The target is an SMI1/KNR4 family protein from Actinomycetes.

Target sequence: MTPEGGSPVERADPLAVLRRWEAQQGRRLVDPSLAAWDDLDSEAVLRARSAWGPAVPSGTRYWSRRRYLSFGPDGAPERLIEVQLLSAHQPSLRARHSDLLVAGSLGECFWVYALTSTSGGDVHLRTLQDPAGSAWDPAAPGGAASDHDPLWVLPLSRVSARPVLLRAA

Starting minibinder: MSKLSRREKRRLRRKKFLKKFMKKVRKIYEKDIEKAKNAGDKELLKEIEDEYESIKRLYRIAMKRLE

The predicted pose of the binder on its target:
């Protein structure tokens, strides 16, 4: 028994779990941070910017924080995905200023994937499309008031999407 | 006049969201810029001003797409 817990896919790598799920949906999930060279954007980001315009962030800082792109079978970008790993006890979605602006700008192409893991290693996935246009109340800022980049908080109970069970295998 | 499609309702919500959001963000940055000026911290002031300009540019892009 390893002291590090279960399989790397179940504990530390939401990308592998989500890549499998996206493939089952007919999409190809890409982590742009894995293909970037120094300060250059990856090809995936450049394609997304070509299709969706300058609202798509550039730079490695944005993409290194669990932001992914998902492409359809024709190679066109379909989703910009912000992945959030949430606590099973009090799960809440979080966003910074730049996240909210991207969400508002990309509308239905912007998605939040909320992952909640269980002690048995299974993962529950909730997807939230177009949070700026559907679920989030902009009058309800959260987090510490002393930050000039405050966290906006939305309890997961306010998200109507049904959870999907993702098995590690 | 009073009948809105699901897509138009979402667009209006995004527009309201961004306007309320930017109103709060402006107050935060203007306060922090004033603090940095009063402290005489030129490097911090530039960092805050650069961040604010980036946020304002993203806001203009977002509002243009919603029209």
């Amino acid at each position: 028994m390893t002291p590090e817990g279960g399989s790397p896919v179940e504990r530390a790598d939401p990308l592998a779990v989500l890549r499998r799920w996206e493939a089952q949906q007919g999409r190809r999930l890409v982590d742009p941070s894995l293909a970037a060279w120094d300060d250059l954007d990856s090809e995936a980001v450049l394609r997304a910017r070509s299709a969706w315009g300058p609202a798509v962030p550039s730079g490695t800082r944005y993409w290194s924080r669990r932001r992914y792109l998902s492409f359809g079978p024709d190679g066109a970008p379909e989703r910009l995905i912000e992945v959030q790993l949430l606590s099973a006890h009090q799960p809440s979605l979080r966003a910074r200023h730049s996240d909210l602006l991207v969400a508002g700008s990309l509308g239905e192409c912007f998605w939040v994937y909320a992952l909640t893991s269980t002690s048995g290693g299974d993962v529950h996935l909730r997807t939230l499309q177009d949070p700026a246009g559907s679920a989030w109340d902009p009058a309800a800022p959260g987090g510490a008031a002393s930050d000039h980049d405050p966290l906006w908080v939305l309890p997961l109970s306010r998200v109507s999407a049904r959870p999907v069970l993702l098995r590690a295998a | 006049m009073s009948k809105l499609s699901r897509r138009e309702k979402r667009r209006l919500r995004r527009k309201k969201f961004l306007k309320k959001f930017m109103k709060k963000v402006r107050k935060i940055y203007e306060k922090d810029i004033e603090k940095a000026k009063n402290a005489g911290d030129k490097e911090l002031l530039k960092e805050i001003e650069d961040e604010y300009e980036s946020i304002k540019r993203l806001y203009r892009i977002a509002m243009k797409r919603l029209e």

All structures here are predicted, and every outcome is computed from their interfaces rather than measured.

Round 1 edits the binder with R10→Q, R13→Q, Y29→L and R65→L, and predicted affinity falls. In the starting design, R10 on the binder's first helix forms a salt bridge with target E108, while R65 on its second helix hydrogen-bonds to the target backbone at W52 and S105. Glutamine lacks the charge for the former, and a leucine side chain cannot donate hydrogen bonds. Either loss could matter, but the variant cannot be placed reliably on the target, so its contacts are unknown.

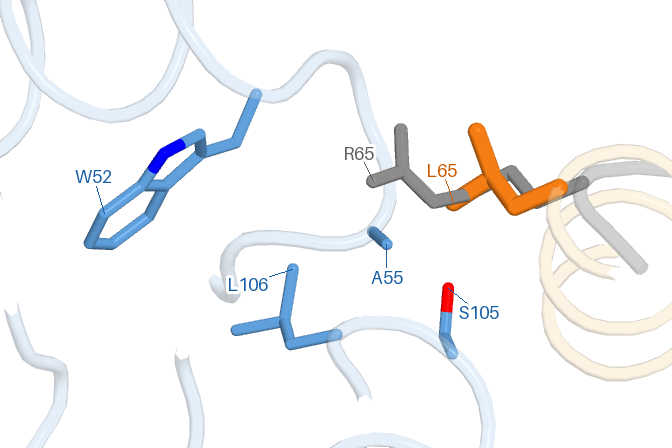
R65→L is overlaid on the earlier pose near target W52, A55 and S105, with the old side chain gray, the new one orange and target residues blue. The close-ups each come from a single predicted structure, whose polar contacts are dashed; only those that persist from model to model count as bonds in the text.

Round 2 tries F17→L, D32→Q, I61→R and L66→R, giving what is probably a poorer predicted binder. Binder F17 rests against target L100, A132 and P138, and binder I61 against target P54 and A55. Leucine offers the first nonpolar patch less surface, and arginine brings a charge to the second. With no dependable model of the new complex, these remain possible reasons only.

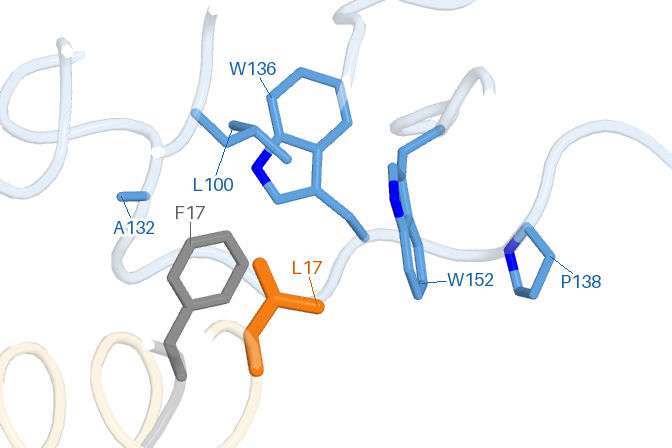
F17→L is shown among target L100, A132, W136, P138 and W152.

In round 3, R14→F, D32→L, Y59→L and L66→N yield a design predicted to bind worse. Binder R14 lies along target G104, G107 and A132 and pairs with target D130. Phenylalanine keeps some bulk but cannot form that salt bridge. This is one plausible cost, although the new arrangement is uncertain.

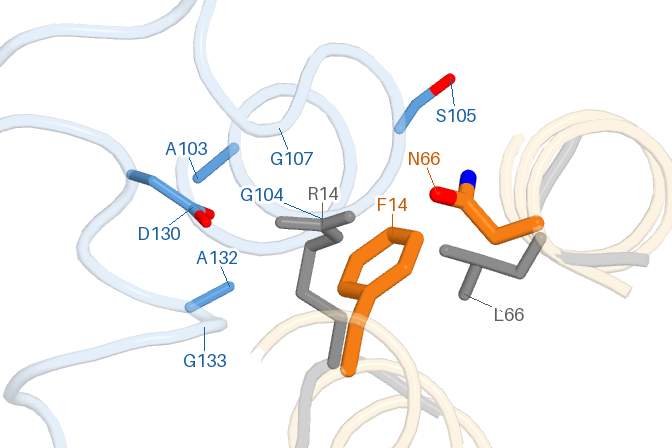
R14→F and L66→N are superimposed on the earlier pose beside target G104, G107, D130 and A132.

Round 4 combines R6→H, F21→D, L58→Y and I61→F. The result is inferior by the score, so the starting design remains the running best. Binder F21 sits among target H97, L100, L101 and W152, where aspartate would have to bury a charge in largely hydrophobic surroundings. That seems a likely penalty, though no clear binding mode emerges to confirm it.

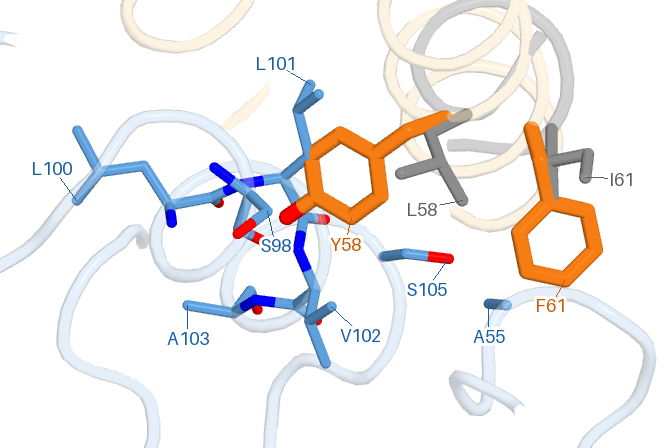
L58→Y and I61→F are laid onto the earlier pose near target A55, S98 and L101.

Round 5 brings R13→K, F21→L, E51→D and A62→F. Predicted affinity rises sharply, and all four edits enter the running best. Where binder A62 touched only target S105, F62 also reaches target P54, A55, L101 and V102. Binder L21 keeps a nonpolar side chain against target L100 and L101 and meets target P138, while binder K13 hydrogen-bonds to the backbone of target G133. There are losses too: the shorter D51 gives up the hydrogen bond to target H148, and binder R14 loses its salt bridge. A better hydrophobic fit may outweigh these, but no single edit can take the credit.

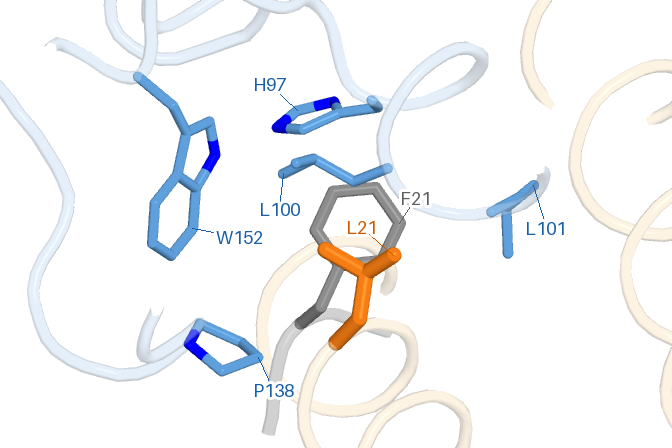
F21→L is shown with target H97, L100, L101, P138 and W152.

Round 6 makes K13→R, R14→K, L58→I and R65→K, and the design is predicted to bind far more weakly. In the running best, K13 and R65 hydrogen-bond to the target backbone, and L58 lies against target P54 and L101. Every edit preserves charge or hydrophobicity, yet the variant finds no convincing placement. Reach and shape appear to matter as well as chemical class.

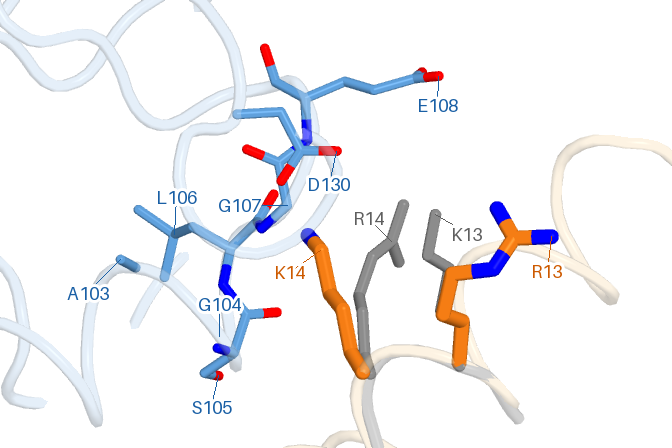
R14→K and K13→R are overlaid on the earlier pose near target G104, G107, E108 and D130.

With K35→F, Y59→N, F62→M and R65→H in round 7, predicted affinity falls steeply. Binder Y59 and F62 both cover target L101, and binder R65 reaches the backbone of target S50 and A51. The replacements remove both of those aromatic rings and shorten the hydrogen-bond donor, which may loosen the second helix's hold. Where they would sit is unresolved.

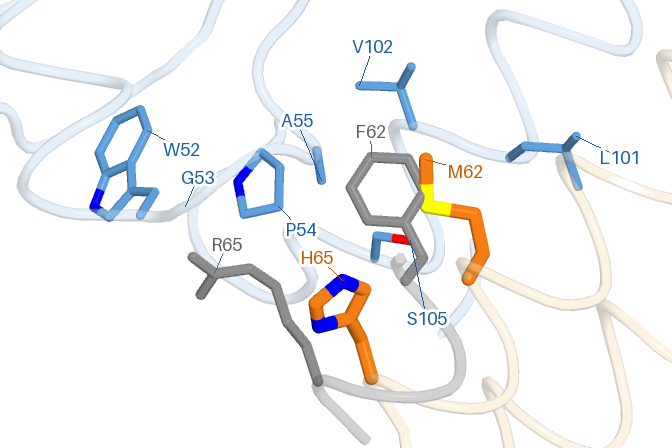
F62→M and R65→H appear beside target W52, P54, A55, L101 and S105.

Round 8 introduces L18→M, L21→F, D32→N and I55→E, producing a much poorer predicted binder. Binder L18, L21 and I55 all converge on target L101. Glutamate would put a charge beside this leucine, while methionine and phenylalanine would reshape the packing around it. The modelled complex is too uncertain to separate these effects.

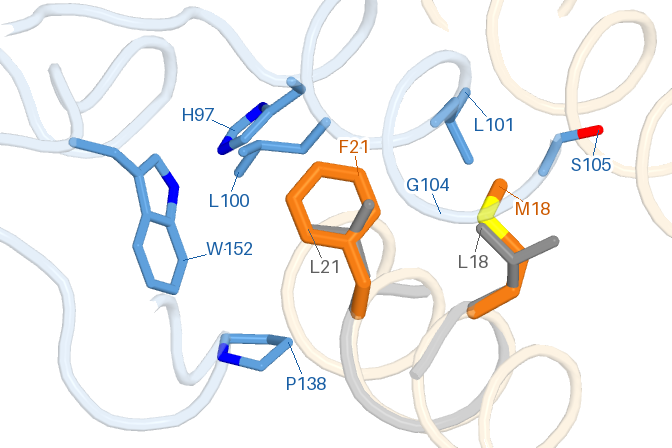
L21→F and L18→M are superimposed on the earlier pose among target H97, L100, L101 and G104.

Round 9 tests L18→K, I28→V, K31→E and D32→E. This variant is predicted to bind far worse and has no well-defined position on the target. Binder L18 fits against target L101 and G104, neither of which offers lysine a countercharge. Valine may also fall short of target H148 and P150, which binder I28 reaches.

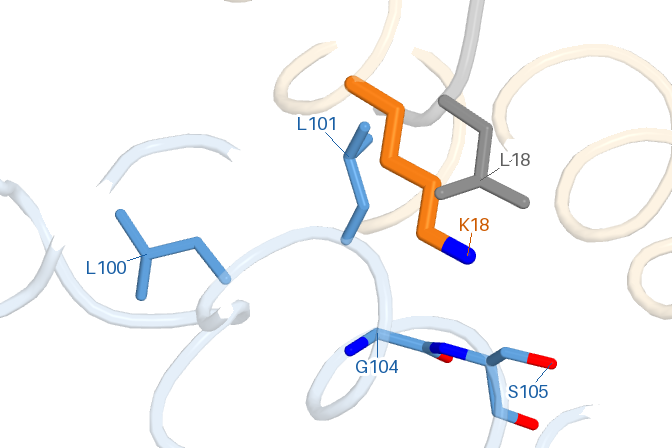
L18→K is shown against target L100, L101, G104 and S105.

Round 10 applies K13→R and L58→I, and predicted affinity drops a long way. Binder R13 only grazes target G133, without the backbone hydrogen bond that lysine made. Binder I58 loses target P54 and scarcely meets target L101, perhaps because isoleucine branches closer to the backbone than leucine. A regained contact between binder K24 and target W152 does not compensate. These two edits from round 6 thus suffice for a large loss, though their separate shares are unknown.

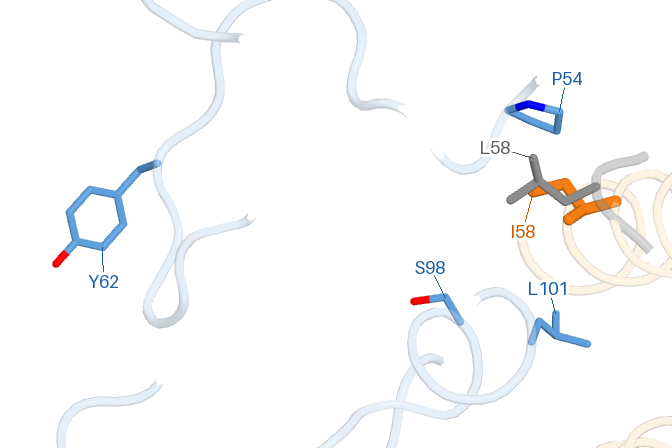
L58→I appears with target P54, Y62, S98 and L101.

Round 11 makes R14→A, K20→L, D32→W and F62→M, a combination far inferior by the score. Leucine cannot keep binder K20's salt bridge with target D137, and alanine removes most of the side chain lying along target G104 and G107. Tryptophan also adds bulk near target H148. Any of these may contribute, but there is no trustworthy geometry to inspect.

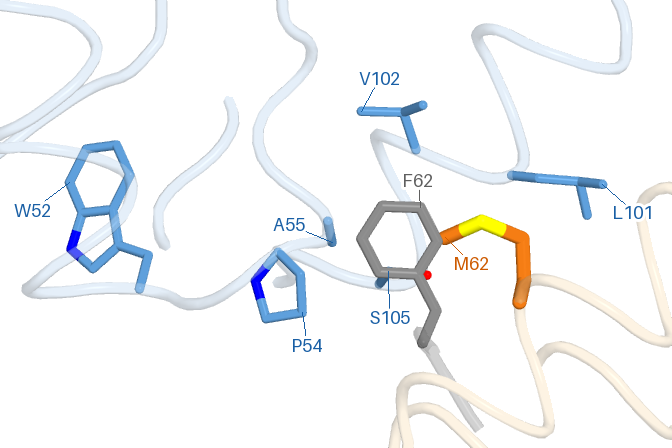
F62→M is shown near target P54, A55, L101, V102 and S105.

In round 12, V25→I and L58→W leave the design predicted to bind much more weakly. Binder V25 already touches target H97, and binder L58 touches target P54 and L101. Both replacements are hydrophobic but larger, so crowding is a reasonable inference, although their contacts cannot be established.

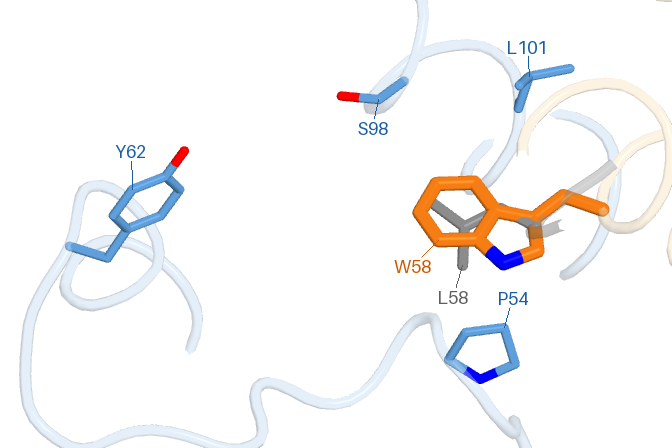
L58→W appears beside target P54, Y62, S98 and L101.

Round 13 pairs I28→L with F62→A. The design is predicted to bind far more tightly and becomes the running best. Both positions actually touch less of the target: L28 keeps target P150 but loses H148, and A62 retains only target S105. Elsewhere, binder R14 recovers its salt bridge with target D130, and binder R10 shifts from target E108 to D130, although binder K13 loses its hydrogen bond. Removing the ring may let the helices settle differently. Since F62 arrived in one large improvement and leaves in another, its broad contacts were no proof that it was helping.

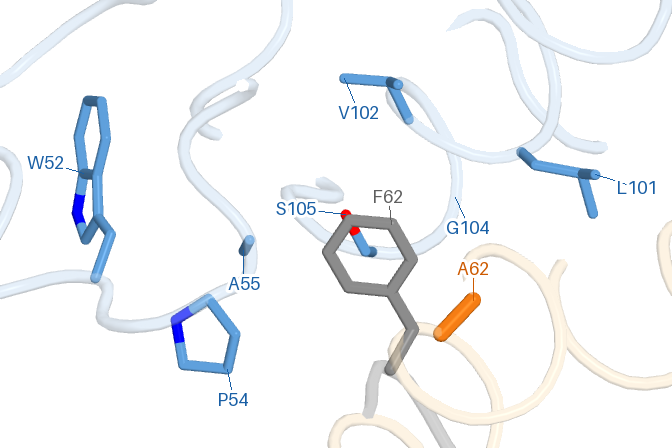
F62→A is shown with target P54, A55, L101, V102 and S105.

Round 14 tries F17→L, L21→Q, D32→A and R65→K, and predicted affinity falls heavily. Binder F17 and L21 share target L100 and meet target W136 and W152, respectively. Shrinking one and making the other polar may weaken this hydrophobic cluster. Alanine also lacks the carboxylate that lets binder D32 accept hydrogen bonds from target H148. The variant's own interface remains undetermined.

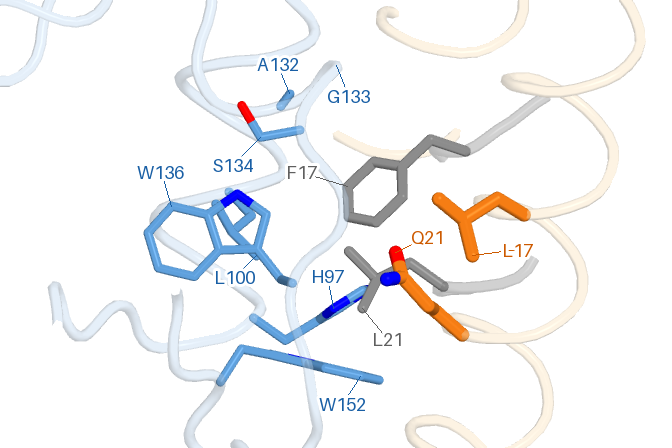
L21→Q and F17→L appear among target H97, L100, A132, W136 and W152.

Round 15 combines V25→H, D32→G, I55→T and A62→H into a far poorer predicted binder. Binder I55 spans target H97, S98 and L101, a surface that the smaller, more polar threonine may cover less well. The histidines add polar bulk near target H97 and S105, and glycine tends to destabilize helices. Without a reliable placement, the cause stays open.

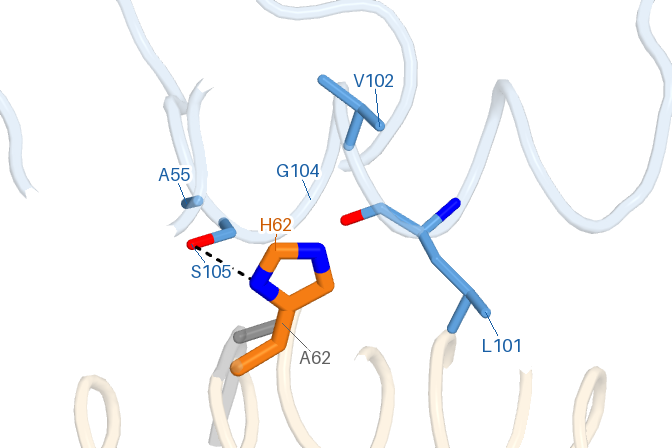
A62→H is shown near target A55, L101, G104 and S105.

Round 16 introduces K3→G, K13→E, L28→I and L66→N. The variant is predicted to bind better, and these edits carry forward into the running best. Binder L66 only brushed target G104, whereas the amide of N66 hydrogen-bonds to its backbone. Binder I28 reaches target H148 and W152 as well as P150, and binder E13 adds target A135 to G133. Binder position 3 has no lasting contact before or after, and binder D32 keeps its hydrogen bond to the backbone of target H148 but loses the one to its side chain. The gains plausibly add up, though N66 also appeared in the loss of round 3 and is never tested alone.

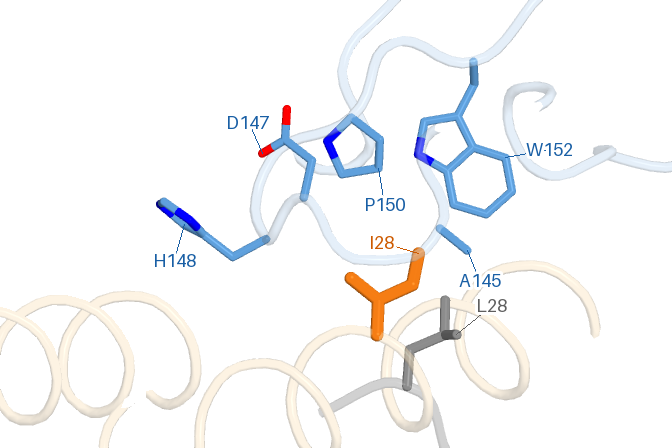
L28→I appears with target H148, P150 and W152.

With F17→G, K31→Y, D32→M and A62→Q, round 17 is far inferior by the score. The binder adopts a different pose. Its F17 had nestled against target L100, A132, W136 and P138, whereas G17 merely skims target G104. Binder M32 loses target H148, and binder Y31 hardly reaches target P141. A new hydrogen bond from binder Q62 to target S105 is apparently too little to offset the lost packing.

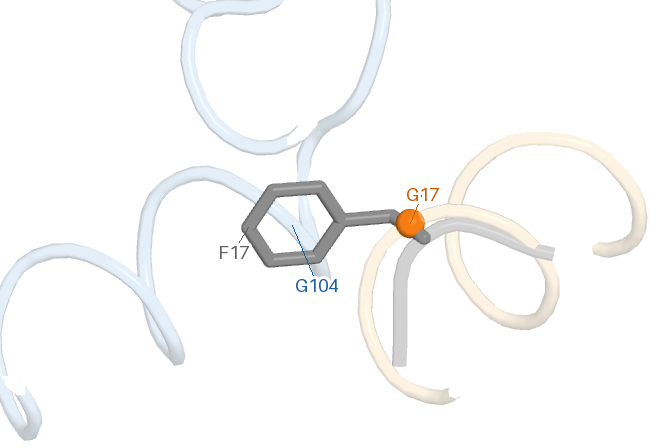
F17→G is shown near target G104, with the old binder laid onto the new pose.

Round 18 makes R14→M and L18→H, and predicted affinity falls sharply. Methionine cannot replace binder R14's salt bridge with target D130, and histidine puts a polar ring where binder L18 meets target L101 and G104. Both are credible costs, though the prediction gives no firm picture of the new contacts.

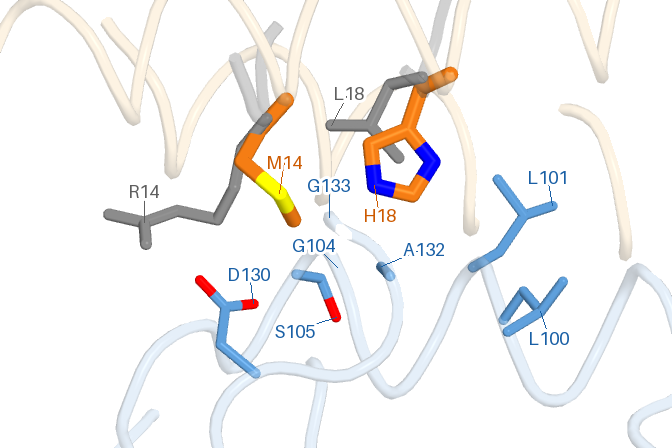
R14→M and L18→H appear beside target L101, G104, D130 and A132.

The best design overall comes from round 16. It is predicted to bind far better than the start, from which it differs by K3→G, R13→E, F21→L, E51→D and L66→N.

Final sequence: MSGLSRREKRRLERKKFLKKLMKKVRKIYEKDIEKAKNAGDKELLKEIEDDYESIKRLYRIAMKRNE

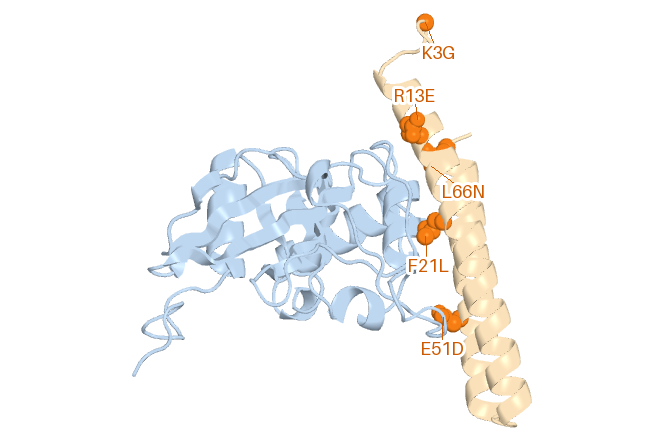
The whole final complex shows the target in pale blue, the binder in pale orange and the side chains that differ from the start as orange spheres.

The predictions favor a closely fitted hydrophobic center around target L100 and L101, supplied by binder F17, L18 and L21 on the first helix and I55, L58 and Y59 on the second. Binder V25 and a leucine or isoleucine at 28 extend it toward target H97 and P150, while binder I61 covers target P54 and A55. A small alanine suffices at binder position 62.

Around that center, the predictions favor polar groups with specific partners: binder R10 and R14 with target D130, binder K24 with target D137, and binder Y29 with target H97. Binder D32, R65 and N66 hydrogen-bond to the target backbone at H148, S105 and G104, respectively. Binder position 13 need not be positive.

Because the edits came in groups, the cautions are inferences. The predictions favor binders that avoid charged or polar replacements at 18, 21 and 55, keep the ring at 17 and the arginines at 14 and 65, and neither enlarge nor rebranch the leucine at 58.